# Reading a nanobody's interface with a fimbrial protein

The target is a fimbrial protein from Enterobacteriaceae, or possibly one domain of it.

Target sequence: MFRPMPGETIEVDLGDVFAANFRVVGHKPLGARTAELAIPVRCNTGNAGLVNVNLSLTATTDPSYPQAIKTSRPGVGVVVTDSQNNIISPAGGTLPLSIPDDADSIARMNVYPVSTTGVPPETGRFEATATVRINFD

Starting nanobody sequence: QVQLVEYGGGSVQAGGYLRLSCVASGSTSSIILTGWYRQAPGKERELVASIFYDGSTNYADSVKGRFTISRDNAKNTVYLQMNSLKPEDTAVYYCAAVAYVSTTGDYWGQGTQVTVSS

Predicted structure:
């Protein structure tokens, strides 16, 4: 079974969330899912030891809450964090890693929806896209 | 979602051999890493061997040269061939998988007991 590498599209389904729960700016609404992403990372520099790598996140930011990725639904944003729940800015924020050379490693990120305005959005589908790049900063 | 089931555990004398199987079902195309972990009573769970989607493998130092992890993609099965077994290998062996995306965390099987008698 073949798996996508950097440059491939990964679909993330965050499930259904009641619009009424989008009440607090920057907060995940009650009942919303957090999706855990596992991105394989491999470096081959010919060096022994650890290699420093950065994953950078680029997406259109939400105009009301720029720490979130803008979605197709006003009032709904998507936040990406590292495994320590630090927000990775969609305006080119980075996730630094130290990984063994010539070995496979996994970068982990969390993804969840948030209220960007504190006002419940209209009901309906929301979608967003983002790009993760490796070794660019 | 992914379900994992382990097979092949049992009792064997020191110096013997066992082969464990981990059969995956569900959304198996999303799996990027499958591994075998073990936990002896009163000890922390430890990684034994893992295999990445590209076929790369890793082994704990304590099993290098004795254990081999392999994969049959047509059967959605990952194997652990355990040779030259020692009493210290006695543990519950768990299969685990990491997917690109999960809302329930990593996937684990129920475990299978391996007992090595001296």
């Amino acid at each position: 079974m073949f798996r996508p590498m950097p440059g491939e599209t990964i679909e993330v389904d965050l499930g259904d969330v009641f619009a009424a729960n989008f009440r607090v700016v920057g907060h995940k609404p009650l009942g919303a899912r957090t999706a855990e992403l596992a991105i394989p990372v491999r470096c081959n520099t010919g060096n022994a030891g650890l290699v420093n790598v950065n994953l950078s996140l680029t997406a259109t930011t939400d105009p009301s809450y720029p720490q979130a990725i803008k979605t197709s639904r006003p009032g709904v944003g998507v936040v990406v964090t590292d495994s320590q729940n630090n927000i990775i800015s969609p305006a080119g924020g980075t996730l630094p890693l130290s990984i063994p050379d010539d070995a496979d490693s996994i970068a982990r990120m969390n993804v969840y929806p948030v209220s960007t305005t504190g006002v419940p959005p209209e009901t309906g589908r929301f979608e967003a896209t983002a790009t993760v790049r490796i070794n660019f900063d | 979602q992914v379900q994992l089931v382990e097979y092949g555990g049992g009792s064997v004398q020191a110096g013997g051999y066992l082969r464990l199987s981990c059969v995956a079902s569900g959304s198996t195309s999303s799996i990027i890493l499958t591994g075998w972990y073990r936990q002896a009573p009163g000890k922390e769970r430890e990684l034994v061997a893992s295999i990445f989607y590209d076929g790369s493998t890793n082994y704990a130092d304590s099993v290098k040269g004795r254990f081999t992890i392999s994969r049959d993609n047509a059967k959605n099965t990952v194997y652990l061939q355990m040779n030259s077994l020692k009493p210290e290998d006695t543990a519950v062996y768990y299969c685990a998988a990491v997917a690109y995306v999960s809302t329930t965390g990593d996937y684990w099987g129920q475990g299978t007991q391996v007992t090595v008698s001296s």

The site spans the target's strand residues Ala35 to Ala38, Pro40, Ile106 and Arg108, plus nearby loops and the N-terminal segment. Its hydrophobic patches lie among charged groups, including Glu36, Arg42 and Asp104. Numbering runs sequentially along each chain and follows no antibody scheme.

All structures and outcomes here are computed predictions, untested by experiment. Each mutant is made from and compared with the reference, the best design so far.

## Isoleucine in place of Ser29, arginine in place of Ser102

What happens when these two binder serines grow larger? The mutant scores far below the reference, and both edits are dropped.

Ser29, in CDR1, rests against the target's Met1, while Ser102, in CDR3, forms a backbone-to-backbone hydrogen bond with the target's Glu36. The mutant has no reliable placement on the target. Added bulk may disturb either contact, but the paired edits cannot be judged separately.

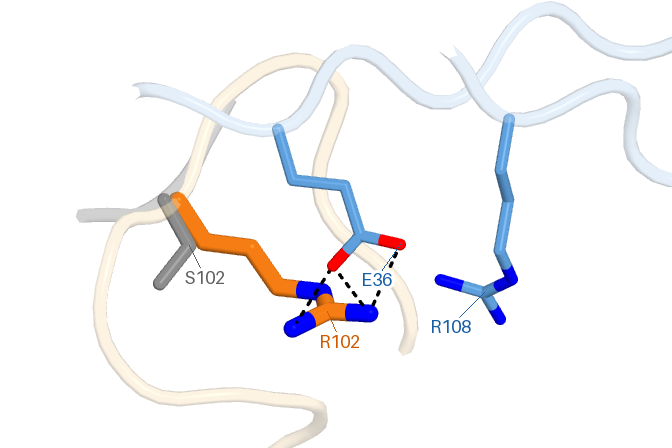
Arginine in place of Ser102 with Glu36 and Arg108, showing the old side chain in gray, the new one in orange and target residues in blue. Only one of the repeated predictions is pictured each time, with dashes for its possible hydrogen bonds; the discussion ignores those that don't recur across predictions.

## Tyrosine in place of Phe52

How does an added hydroxyl affect this CDR2 ring? The predicted effect is negative, so phenylalanine stays.

Phe52 lies against the target's Asp104 and Ile106. Tyrosine keeps Asp104 but trades Ile106 for Arg42. The binder's Ile32 also loses Ile106, and its Asp54 loses a salt bridge with Arg42. The hydroxyl may draw the ring away from the hydrophobic patch, unsettling its neighbors.

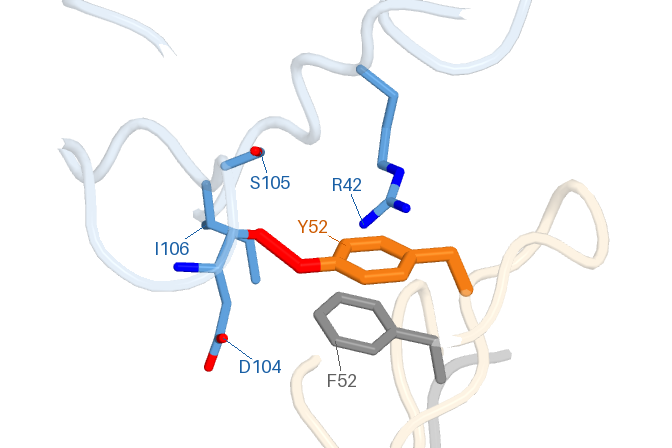
Tyrosine in place of Phe52, with the target's Arg42, Asp104, Ser105 and Ile106.

## Tyrosine in place of Ser29, glutamine in place of Val98

What comes of an aromatic ring in CDR1 together with an amide in CDR3? Predicted affinity is far lower, and neither edit is kept.

In the reference, Ser29 touches the target's Met1 and Val98 meets its Ile106. The mutant cannot be positioned with confidence. Polar glutamine is plausibly a poor partner for isoleucine, though the bulky tyrosine could equally be responsible.

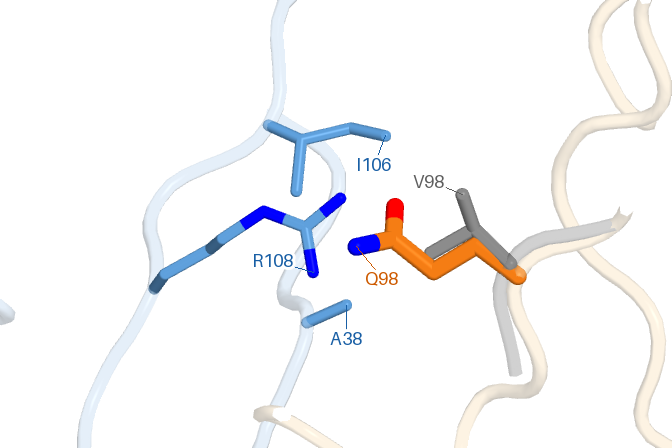
Glutamine in place of Val98, laid onto the earlier design's pose, with the target's Ala38, Ile106 and Arg108.

## Histidine in place of Phe52

How does a smaller, more polar ring fare at binder position 52? It is inferior by the score, and the reference stands.

Histidine keeps the contact with the target's Asp104 but, like tyrosine, loses Ile106. The binder's Ser56 also gives up its hydrogen bond to Asp104. The ring probably offers too little nonpolar surface here.

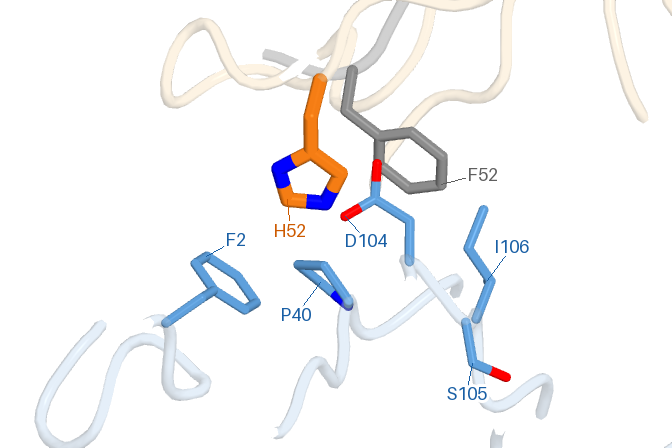
Histidine in place of Phe52, with the target's Phe2, Pro40, Asp104, Ser105 and Ile106.

## Threonine in place of Asp106

What if this CDR3 residue becomes neutral? The edit is predicted to diminish binding and is set aside.

The binder's Asp106 forms a salt bridge with the target's Arg108 but also sits near the like-charged Glu36. Threonine makes no lasting target contact, and the binder's Thr103 loses the target's Ala35. The salt bridge seems to be worth more than relief from the repulsion.

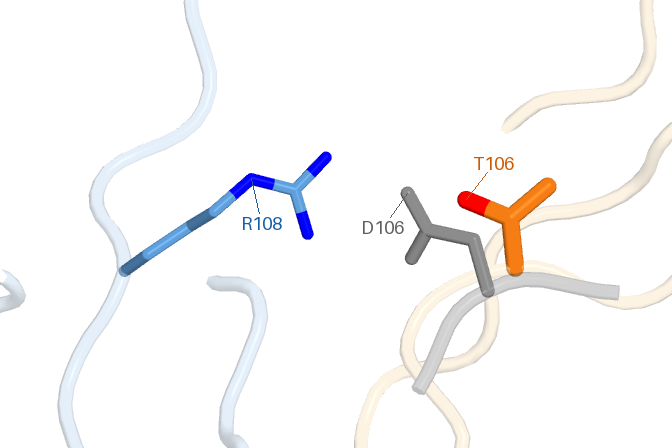
Threonine in place of Asp106, with the target's Arg108.

## Tryptophan in place of Phe52

What does a double ring do at binder position 52? It scores above the reference, and this mutant takes over that role.

Tryptophan retains the target's Asp104 and Ile106, reaches Pro40 and adds a hydrogen bond to Asp104. Elsewhere in the binder, Leu33 loses Ile106, Ser56 loses its bond to Asp104, and Asp54 no longer sits close to that like charge. A broad nonpolar face combined with a hydrogen-bond donor likely suits this mixed surface better than the single rings do.

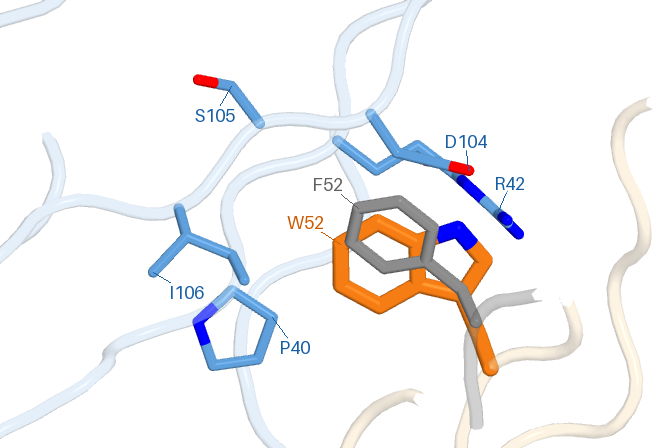
Tryptophan in place of Phe52, with the target's Pro40, Arg42, Asp104, Ser105 and Ile106.

## Glutamate in place of Asp106

What if the binder keeps this charge on a longer side chain? Predicted affinity is lower, so aspartate remains.

The salt bridge with the target's Arg108 fades to a marginal contact, although the backbone of the binder's Gly105 gains a hydrogen bond to the target's Glu36. Together with the threonine result, this suggests that both charge and reach matter.

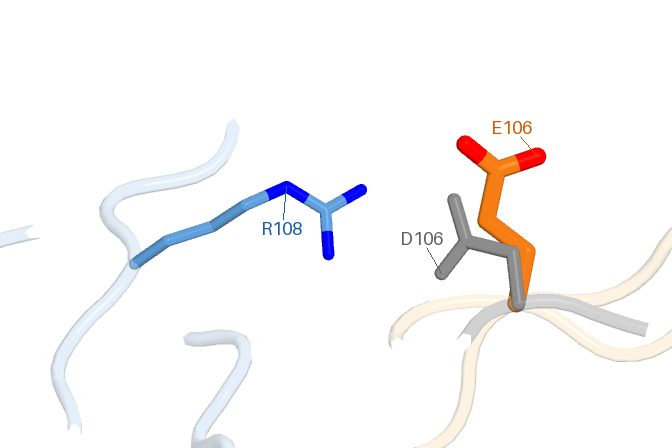
Glutamate in place of Asp106, with the target's Arg108.

## Valine in place of Ser102, asparagine in place of Asp106

How does CDR3 respond to a branched residue and a neutral amide? The predicted effect is strongly negative, and both are discarded.

The reference uses these positions for the backbone bond to the target's Glu36 and the salt bridge with its Arg108. No dependable binding arrangement emerges for the mutant. Asparagine cannot form a salt bridge and valine may crowd the loop, but their shares of the loss are unknown.

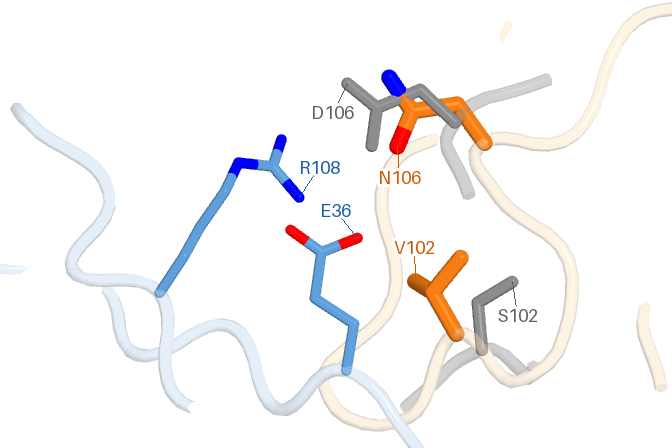
Valine in place of Ser102 and asparagine in place of Asp106, with the target's Glu36 and Arg108.

## Glutamine in place of Ser56

Does a longer polar side chain matter at this CDR2 position? The score is essentially unchanged, and serine stays.

In the current reference, Ser56 hydrogen-bonds to the target's Arg3 and Arg42. Glutamine keeps only Arg42, which suggests that the Arg3 bond contributes little or is compensated.

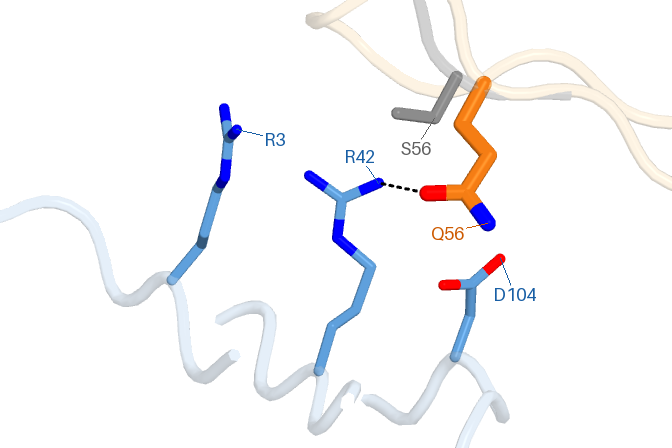
Glutamine in place of Ser56, with the target's Arg3, Arg42 and Asp104.

## Phenylalanine in place of Ile32

What follows when this CDR1 side chain turns aromatic? The edit is predicted to boost binding and joins the reference.

Both residues contact the target's Ala38, Pro40 and Ile106, so the ring may simply fill that hydrophobic patch more fully. Meanwhile, the binder's Trp52 exchanges Ile106 for the target's Arg42, showing that its own Ile106 contact is dispensable in this setting.

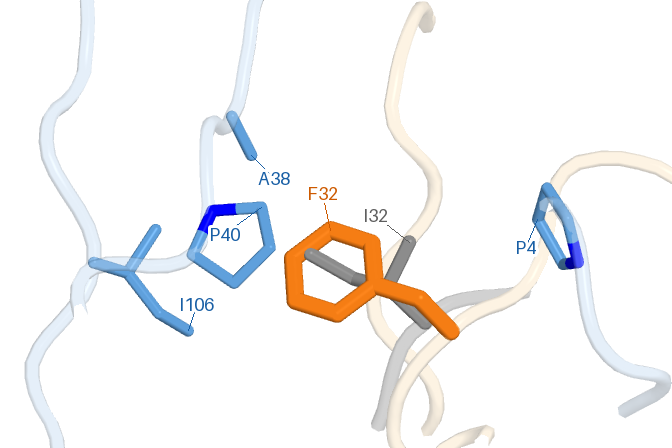
Phenylalanine in place of Ile32, with the target's Pro4, Ala38, Pro40 and Ile106.

## Phenylalanine in place of Ser30, serine in place of Val98

What if CDR1 gains a ring while CDR3 takes a small polar residue? The mutant is far inferior by the score and is abandoned.

Binder position 30 has no persistent target contact before or after. Val98 sits against the target's Ile106, which serine only grazes. Lost hydrophobic packing is a plausible cause, consistent with the earlier mutant carrying glutamine there, but neither mutant isolates position 98.

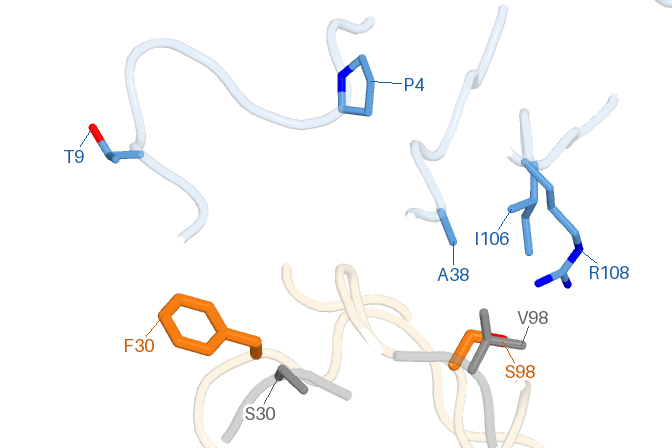
Serine in place of Val98 and phenylalanine in place of Ser30, with the target's Pro4, Thr9, Ala38, Ile106 and Arg108.

## Isoleucine in place of Thr57

What does a more hydrophobic residue do at this CDR2 position? Predicted affinity stays about level, and the edit is not adopted.

Neither side chain engages the target steadily, which probably explains the indifference.

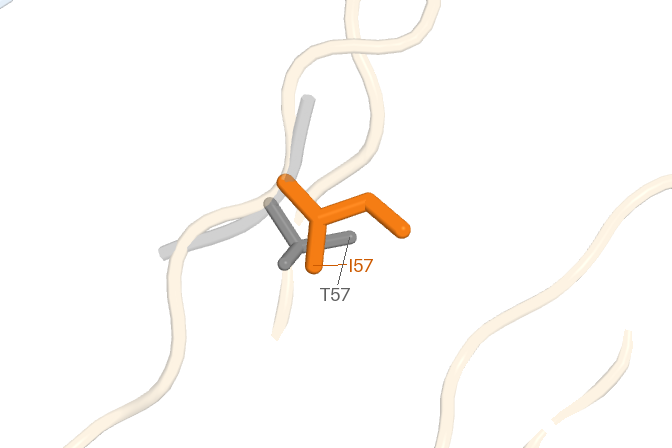
Isoleucine in place of Thr57, with no target residue close enough to be drawn.

## Arginine in place of Phe32

How does a positive charge fare at binder position 32? It scores far below the reference, which keeps its phenylalanine.

The ring covers the target's Ala38, Pro40 and Ile106, whereas the arginine mutant finds no convincing fit. Burying a charge against these nonpolar residues is likely costly, in keeping with the better results for isoleucine and phenylalanine.

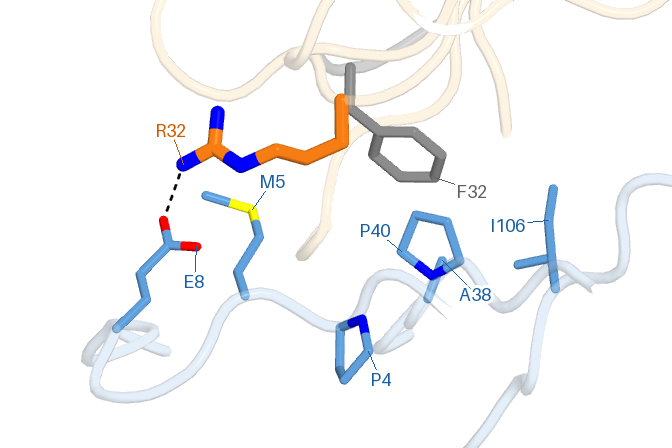
Arginine in place of Phe32, with the target's Pro4, Met5, Glu8, Ala38, Pro40 and Ile106.

## Valine in place of Thr34, threonine in place of Asp54

What happens when CDR1 sheds a hydroxyl and CDR2 a charge? The predicted effect is positive, and both edits enter the reference.

Thr34 has no stable target contact, but valine meets the target's Phe2, as the binder's Tyr53 now does. Thr54 makes no steady contact, so Asp54's salt bridge with the target's Arg42 disappears. The binder's Trp52 and Ser56 also leave Arg42, with Trp52 settling on the target's Ser105 and Ile106. New hydrophobic packing may outweigh these losses, though neither edit can be credited alone.

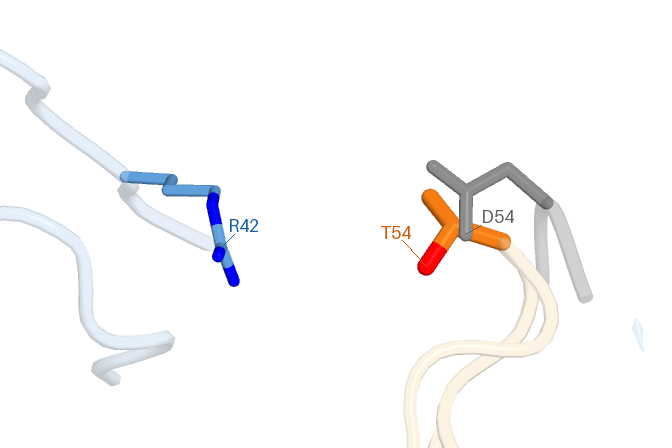
Threonine in place of Asp54, with the target's Arg42.

## Tyrosine in place of Leu33, isoleucine in place of Thr57

What does a CDR1 tyrosine do alongside the CDR2 isoleucine? The mutant is superior by the score and becomes the reference, with both edits.

Leu33 only brushes the target's Phe2 and Ile106, and tyrosine brushes Phe2 alone. Position 57 still has no steady contact. Elsewhere, the binder's Ser56 regains its hydrogen bond to the target's Arg42, and its Tyr100 bonds to the backbone of the target's Met5. Isoleucine alone made little difference in an earlier reference, which points tentatively to tyrosine, but the edited residues' own contacts do not explain the gain.

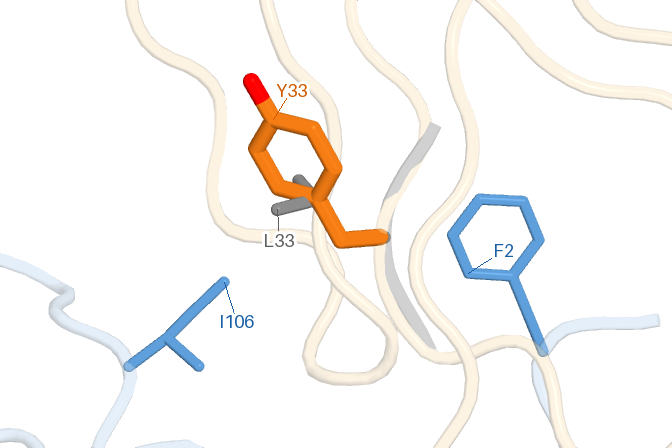
Tyrosine in place of Leu33, with the target's Phe2 and Ile106.

## The resulting nanobody

The best design overall carries Phe32, Tyr33, Val34, Trp52, Thr54 and Ile57. It scores far above the starting nanobody, and its interface is predicted with confidence.

Final sequence: QVQLVEYGGGSVQAGGYLRLSCVASGSTSSIFYVGWYRQAPGKERELVASIWYTGSINYADSVKGRFTISRDNAKNTVYLQMNSLKPEDTAVYYCAAVAYVSTTGDYWGQGTQVTVSS

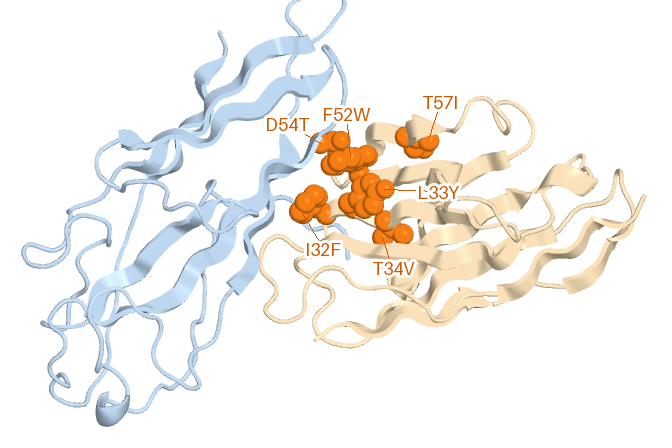
The whole final complex, with the target in pale blue, the binder in pale orange and side chains that differ from the start as orange spheres.

## What this target wants from a binder

The predictions favor hydrophobic cover for the target's Ala38, Pro40 and Ile106. Phenylalanine at binder position 32 spans that patch, and Val98 adds to the packing on Ile106. Position 52 does best with tryptophan, which extends the coverage to the target's Asp104 and Ser105.

In the final model, the target's Phe2 is surrounded by the binder's Val34, Ile51 and Tyr53 and framework residues Arg71, Asn73 and Val78, suggesting another place for nonpolar packing. The binder's Tyr100 and Ser102 pair backbone to backbone with the target's Ala38 and Glu36, while aspartate is the preferred residue at binder position 106, opposite Arg108. Binder positions 56 and 57 appear tolerant, and the salt bridge from position 54 is not essential.

The predictions argue against arginine at binder position 32, tyrosine or histidine at 52, and lengthening or neutralizing the binder's Asp106. Polar residues at 98 and larger ones at 29, 30 or 102 also warrant caution, although that evidence comes only from paired edits.